Trying nanobody edits against a helical patch of flagellin

A lone glutamine stood out among the leucines and alanine on one helical stretch of this target, a flagellin from Sphingomonadales. The binder was a nanobody, numbered here sequentially along its chain. All the structures were generated by a model, and the binding effects were predicted from them, with nothing measured.

Target sequence: MLAFTDPREAYRRSEIEARIQGIGDPGELVRICIEQVVGGLGLALITNKRPDPAARSKALSRALSALIALEMGVDQSAPLAPALMQLYGAAKRSILDSVISFDSEMLGRVRADFVEIGRTLKNA

Starting nanobody: QVQLQESGGGLVQPGGSLRLSCAASGTTPPILFWGWYRQAPGKERELVASIILKSIVNYAESVEGRFTISRDNVKNTLYLQMNSLKPEDTAMYYCRDELTGSWGQGTQVTVSS

Predicted complex (target, then binder):
């Protein structure tokens, strides 16, 4: 029933973990993870027109793994930590809910938020 | 470079209200990660409120229920509505672009009888 009862099961270790290990700049790690959220949600949303449950599950797992990595990278002592944890937590819940009942409108809004964040990070 | 300018501070009696504004210039996408901070004399600067994206907001416990942070993306402006002001709210208030770390010049809020 629940494909994501353990967050580590959704984690794409070889793809994200290896890339993270090779980067010393925390800002670059964040940018990569944001790109993975956007890409995974984009791929999942394509399945709204061409149903493919396996591709959808894989795409959602990719986005979820990137969100877990983002959460792990939050400096809990930083003033914005509560806001970032709220952002990432809400996105994770949206993905988990869509595993059970796919909601393309909600995931589209989540993706749009992370696209905006990614644009800001590139310009910074 | 982002340039930030606060306004709206002043002298107010306890229980009164003020609305602070922070105008941003020099940025081509709107600022997405905003914070309001305050610094009382002899104290460290502390986060009062933050807003991320459209509506992800967080408040310091000391101001929750009394202060409201908001933003206007068209004007690229951040607001802080401060109600039920107390002498303890007396401070220099600063806005910040949290992504770049840029600060405004500050606006003084003084709550006194």
């Amino acid at each position: 029933m629940l494909a994501f009862t353990d967050p580590r099961e959704a984690y794409r270790r070889s793809e994200i973990e290896a890339r993270i290990q090779g980067i010393g700049d925390p800002g670059e790690l964040v940018r990569i993870c944001i790109e993975q959220v956007v890409g995974g949600l984009g791929l999942a949303l394509i399945t709204n027109k061409r149903p493919d449950p396996a591709a959808r599950s894989k795409a959602l797992s990719r986005a979820l793994s990137a969100l877990i990595a983002l959460e792990m990278g939050v400096d809990q002592s930083a003033p914005l930590a509560p806001a970032l944890m709220q952002l990432y937590g809400a996105a994770k819940r949206s993905i988990l809910d869509s595993v059970i009942s796919f909601d393309s409108e909600m995931l589209g809004r989540v993706r749009a938020d992370f696209v905006e964040i990614g644009r800001t990070l590139k310009n910074a | 470079q982002v340039q930030l300018q606060e306004s709206g501070g002043g002298l107010v009696q306890p229980g009164g209200s003020l609305r602070l504004s922070c105008a941003a210039s020099g940025t081509t996408p709107p600022i997405l990660f905003w914070g309001w901070y305050r610094q009382a004399p002899g104290k460290e600067r502390e986060l009062v409120a933050s807003i991320i994206l459209k509506s992800i907001v967080n408040y310091a416990e000391s101001v929750e229920g009394r202060f409201t942070i908001s933003r206007d993306n068209v004007k690229n402006t951040l607001y802080l509505q401060m109600n039920s002001l107390k002498p303890e709210d007396t401070a220099m208030y600063y806005c910040r672009d949290e992504l770049t770390g840029s600060w405004g010049q500050g606006t003084q809020v003084t709550v006194s009888s």

That glutamine was the target's Q86, which accepted or donated a hydrogen bond with the nanobody's N58. Also in CDR2, I52 and I56 lay against the target's A83, while L53 reached its D113 and I117. In CDR1, P29, L32 and F33 met the target's N123, E116 and I117, respectively. In CDR3, E98 rested on the target's L80, and L99 covered its T120, L121 and A124. Framework residues Y37 and L47 touched the target's P79. Each trial was built on the current lead, initially this sequence, and compared with it.

Trial 1 combined I52F and V57I in CDR2 with L99P in CDR3. Honestly, the mutant looked like a big step backward in the prediction. The model could not place it reliably, so there were no new contacts to read. Phenylalanine may have been bulky beside the target's A83, and proline may have bent CDR3 away from its T120 and L121, but neither edit was tested alone.

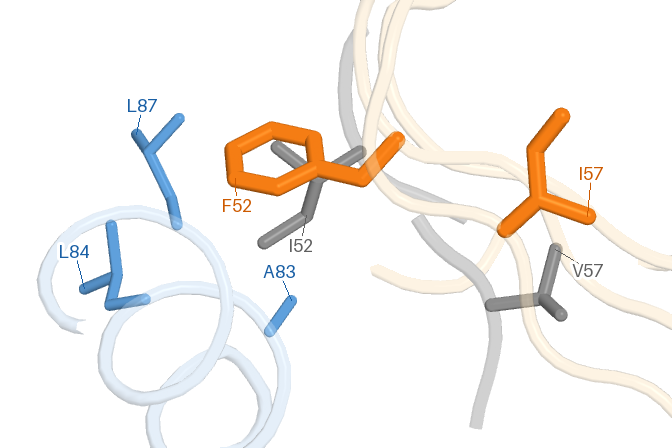
I52F and V57I near the target's A83, L84 and L87, with old side chains gray, new ones orange and target residues blue. Here and below, any dashes link polar atoms that lie close in one sampled model; the description keeps to bonds found in a majority of the models.

Trial 2 made L32F and L99F. Our model estimated that the pair sharply diminished binding. The leucines had touched the target's E116 and its T120, L121 and A124 patch, respectively, and the variant had no dependable pose. Adding two rings along one helix may have crowded it.

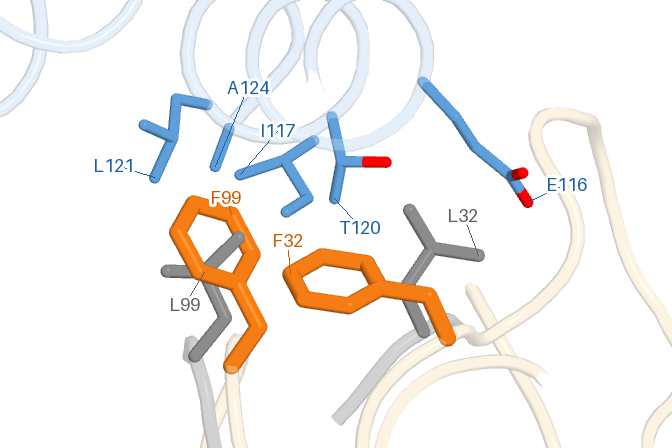
L99F and L32F with the target's E116, I117, T120, L121 and A124.

Trial 3 paired I52E with N58I, which left the nanobody a much weaker predicted binder. No trustworthy complex emerged. The chemistry offered two possible reasons: glutamate brought a charge to a nonpolar contact with the target's A83, and isoleucine could not keep the side-chain hydrogen bond to its Q86.

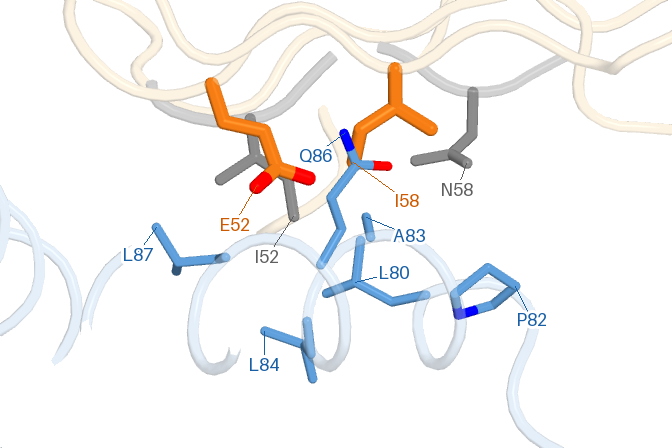
I52E and N58I with the target's L80, P82, A83, L84, Q86 and L87.

Trial 4 made L32N and V57A, and the modelled mutant looked like an improvement. Where L32 had only leaned on the target's E116, N32 hydrogen-bonded to its E116 and T120, a sensible match of an amide to polar neighbors. The nanobody's F33 also gained the target's L80, and L53 gained its E116. Position 57 grazed the target's Q86 before and after, so L32N was the likelier contributor, though it was not isolated. This became the current lead.

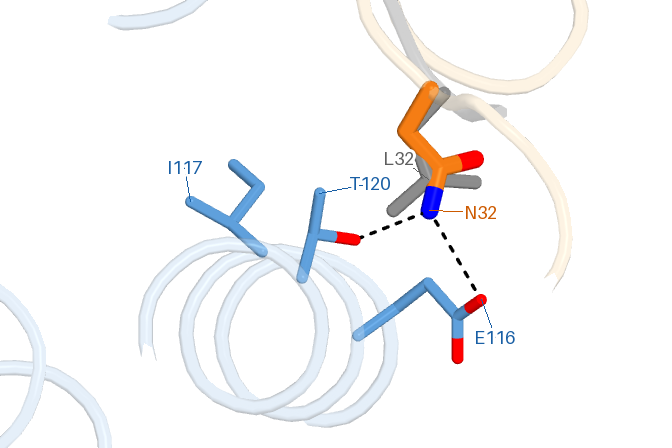
L32N beside the target's E116, I117 and T120.

Trial 5 brought together P29T, F33G and L99F. Our model estimated that they diminished binding. T29 gave up the proline's contact with the target's N123, and G33 lost the ring's hold on its L80, I117 and T120. F99 reached the target's L80 and kept T120, but let go of L121 and A124. Smaller shifts in CDR2 went both ways. The lost nonpolar coverage probably outweighed the gains.

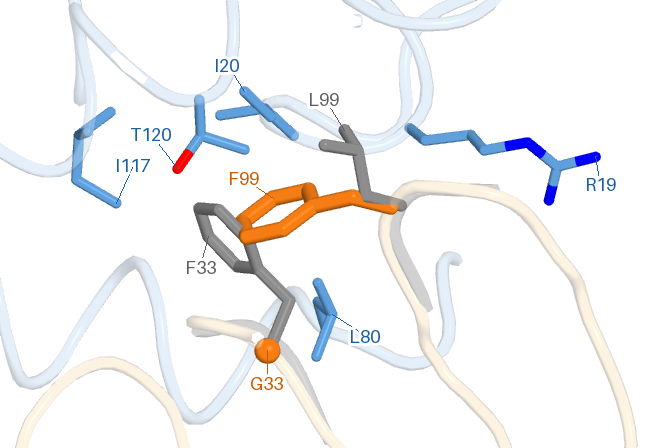
L99F and F33G with the target's R19, I20, L80, I117 and T120, the old binder laid onto the new pose.

Trial 6 tried I52L with L99F, leaving a far weaker binder by prediction. In the current lead, I52 sat against the target's L80, A83 and L84, and L99 against its T120, L121 and A124. Both replacements stayed hydrophobic, yet the model found no convincing arrangement, which suggested a problem of shape.

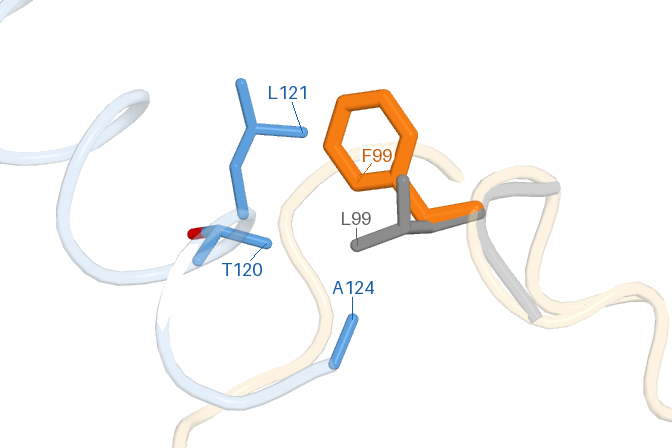
L99F near the target's T120, L121 and A124, the variant laid onto the earlier design's pose.

Trial 7 combined W34M in CDR1 with L99F. Honestly, the prediction looked like a wash. W34 had no consistent contact, and M34 just brushed the target's L80. F99 kept the leucine's partners and added the target's I23 and P26, while the nanobody's N58 lost the target's A83. A ring could evidently fit at position 99, but the wider contact brought no net gain, and the current lead stayed.

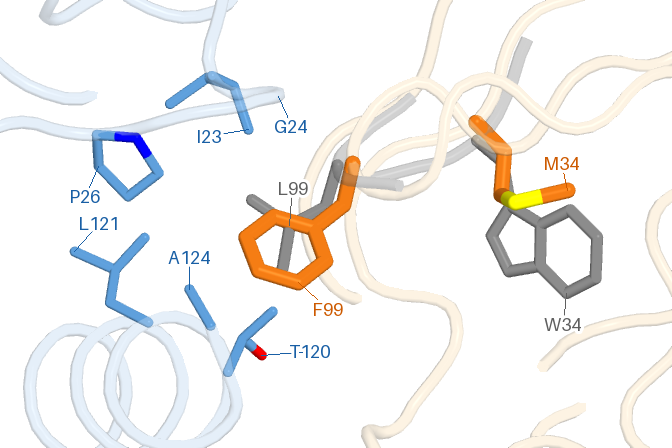
L99F and W34M with the target's I23, G24, P26, T120, L121 and A124.

Trial 8 made P29T and I52L. Our model estimated that these greatly reduced binding, and it could not settle on a pose. The edits removed a rigid proline next to the target's N123 and moved the side-chain branch that faced its L80, A83 and L84. With no new contacts to inspect, the cause stayed open.

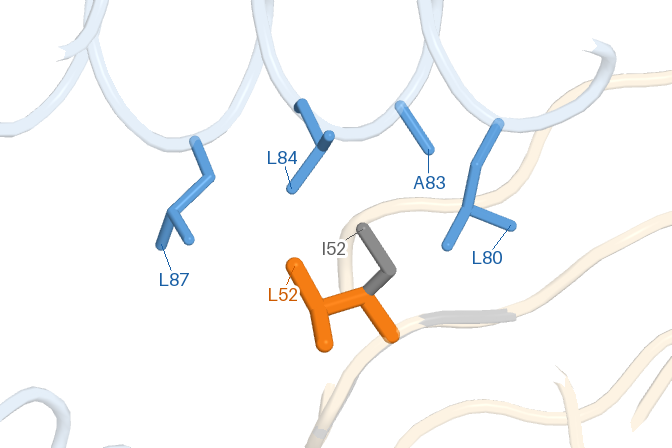
I52L near the target's L80, A83, L84 and L87, the variant laid onto the earlier design's pose.

Trial 9 paired I31L with W34M, both in CDR1, and left the nanobody a stronger predicted binder. The contacts did little to explain it: position 31 had no lasting contact either way, and M34 only skimmed the target's L80. An indirect effect on the loop's shape was possible. Both edits were carried into the current lead.

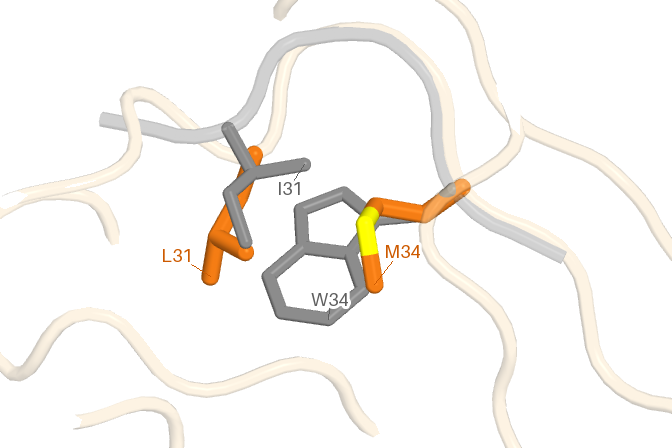
W34M and I31L, with no target residue close enough to be drawn.

Trial 10 made N58V, R96Y and L99N, and the computed result looked like a long step backward. There was no reliable pose. Valine could not replace N58's hydrogen bond to the target's Q86, and asparagine put a polar group where L99 had covered its T120 and A124. R96 had made no regular target contact, though replacing it might have disturbed CDR3.

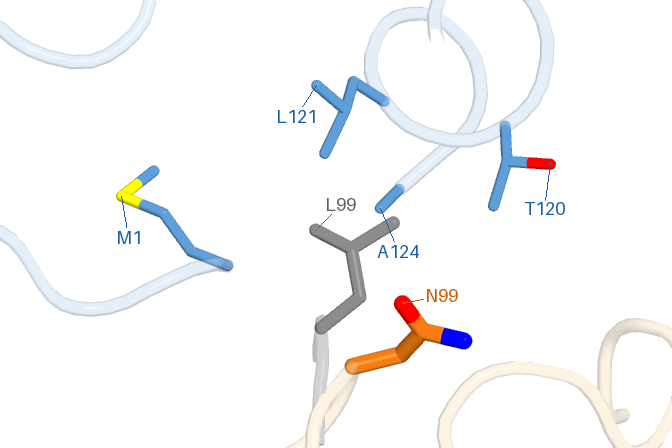
L99N with the target's M1, T120, L121 and A124.

Trial 11 combined N32L, F33G and I52L. Our model estimated that the set cut binding severely, and the placement was too uncertain to interpret. The edits took away N32's hydrogen bonds to the target's E116 and T120, along with the F33 ring that covered its L80, I117 and T120. Changing I52's shape at the target's A83 and L84 presumably could not compensate.

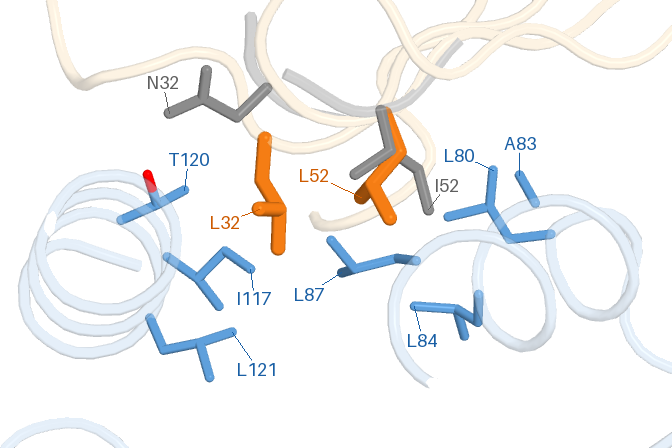
I52L and N32L with the target's L80, A83, L84, L87, I117, T120 and L121, the variant laid onto the earlier design's pose.

Trial 12 made M34T, R96K and E98S, which left the nanobody a much poorer binder in the model. No credible complex was found. E98 had lain against the target's L80, probably through the carbon portion of its side chain, and serine might have been too short for that. M34 had been marginal and R96 out of contact, so effects on the nanobody's own structure were also possible.

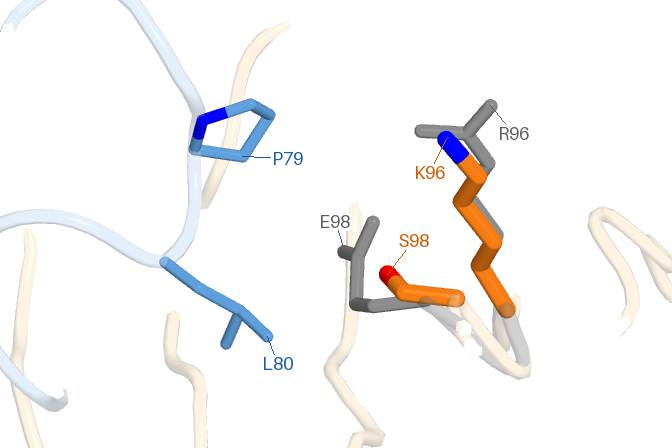
E98S and R96K near the target's P79 and L80, the variant laid onto the earlier design's pose.

Trial 13 repeated I52L with L99F, now on the lead carrying L31 and M34. Honestly, the mutant again looked like a major predicted setback. I52 had touched the target's A83 and L84, and L99 its T120 and A124, but the variant could not be positioned with any certainty. The altered CDR1 had not made this pair acceptable.

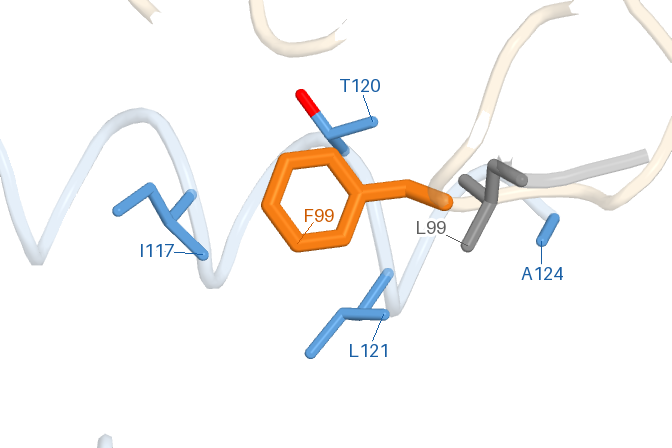
L99F with the target's I117, T120, L121 and A124.

Trial 14 combined F33G, I52L and L99F. Our model estimated that the trio boosted binding greatly. G33 kept only a faint touch on the target's L80, while F99 took over its L80 and T120, added L121 and released A124. L52 kept the target's A83 and L84 and extended to L87. The nanobody's L53 traded the target's E116 for L87, and E98 gained its P79.

The only difference from trial 13 was F33G, so that edit made the difference in this background. My inference was that removing the ring made room for L52 and F99 to settle onto the target's leucines. F33G had fared badly with only one of those partners in trials 5 and 11, although each included another edit. All three were kept in the current lead.

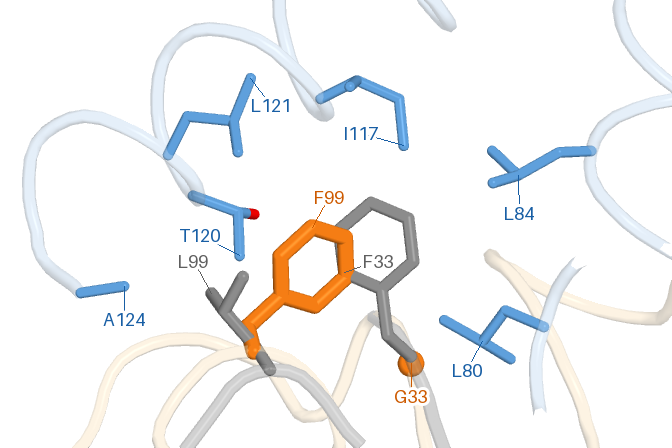
L99F and F33G with the target's L80, L84, I117, T120, L121 and A124.

Trial 15 made S50A and L53V in CDR2, leaving a far weaker predicted binder. Position 50 lightly touched the target's P79 and L80 either way. V53 kept the target's D113 and I117 but no longer reached its L87, and a new hydrogen bond from the nanobody's N32 to the backbone of the target's E116 did not make up the loss. Valine was probably too short to bridge the helices, though losing the serine hydroxyl may also have mattered.

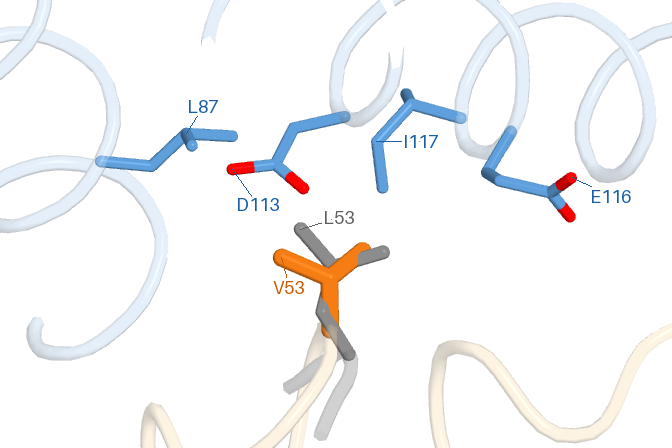
L53V with the target's L87, D113, E116 and I117.

Trial 16 tried P29T with P30G, and the modelled mutant looked like a wash. P29 had been just within reach of the target's N123, whereas T29 lay against its T120 and A124 and made a backbone hydrogen bond to T120. G30 newly grazed the target's R119. The flexibility that came with losing two prolines may have offset these gains, and neither edit was kept.

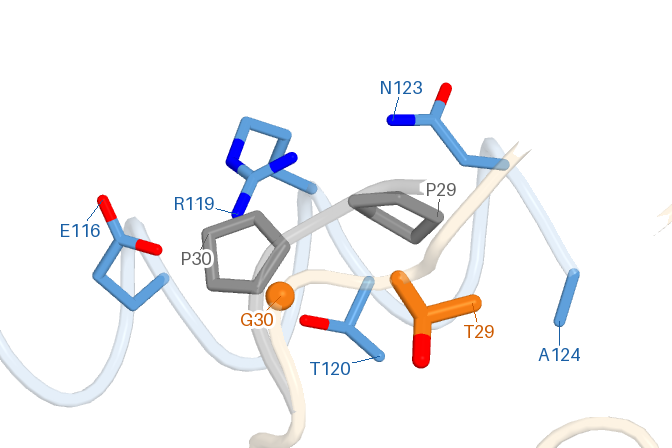
P29T and P30G with the target's E116, R119, T120, N123 and A124.

Trial 17 made N32L and F99I. Our model estimated that they diminished binding substantially. L32 touched the target's I117 and T120 but lost the hydrogen bond to T120. Where F99 had spanned the target's L80, T120 and L121, I99 scarcely reached L80. The nanobody's L53 regained the target's E116, but the missing polar bond and thinner nonpolar cover probably counted for more.

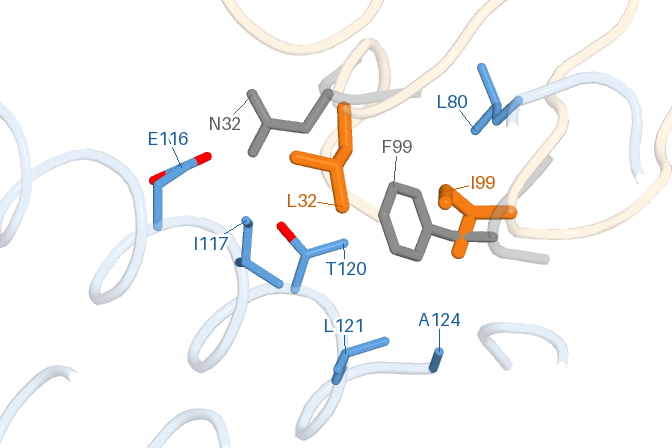
F99I and N32L with the target's L80, E116, I117, T120, L121 and A124.

Trial 18 combined I51V, L52I and L53W, which left the nanobody a much weaker binder by prediction, with no dependable pose. I51 had been at the fringe of the target's L80, while L52 and L53 had both reached its L87. Isoleucine may have given up that reach, and tryptophan may have been too large beside the target's D113 and I117.

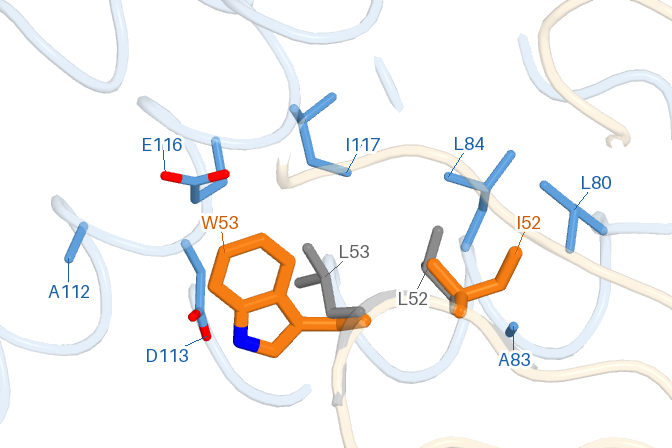
L53W and L52I with the target's L80, A83, L84, A112, D113, E116 and I117, the variant laid onto the earlier design's pose.

The best design overall came from trial 14 and carried I31L, L32N, F33G, W34M, I52L, V57A and L99F. It was predicted to bind far better than the start, and its interface was modelled with confidence.

Final nanobody: QVQLQESGGGLVQPGGSLRLSCAASGTTPPLNGMGWYRQAPGKERELVASILLKSIANYAESVEGRFTISRDNVKNTLYLQMNSLKPEDTAMYYCRDEFTGSWGQGTQVTVSS

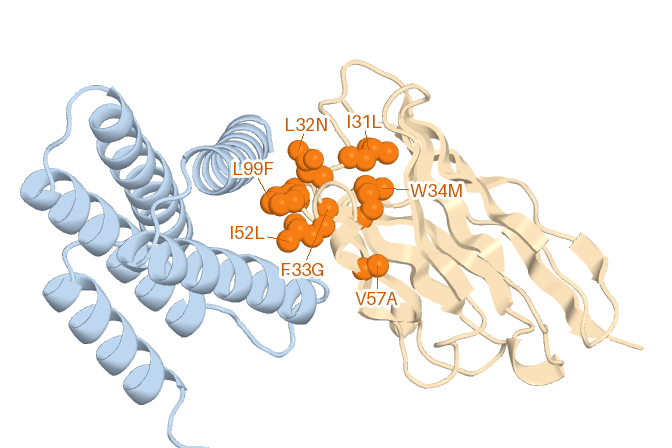
The whole final complex, with the target pale blue, the binder pale orange and side chains that differ from the start as orange spheres.

For this target, the predictions favored a well-fitted hydrophobic center. On the nanobody, that meant leucine at 52 over the target's A83, L84 and L87, leucine at 53 linking its L87 to I117, and phenylalanine at 99 across its L80, T120 and L121. L52 and F99 paid off together only with glycine at 33, so those three were best treated as a set. I56 added cover on the target's A83 and L87, L47 and E98 held its P79, and T100 met its A124.

At the edges, the predictions favored small polar side chains, with the nanobody's N32 hydrogen-bonding to the target's T120 and N58 to its Q86. They disfavored variants that swapped those asparagines for hydrophobic residues, put a charge or ring at 52, shortened or greatly enlarged 53, or put proline, asparagine or isoleucine at 99. Those warnings all came from combined edits, so they applied most firmly to the combinations tried.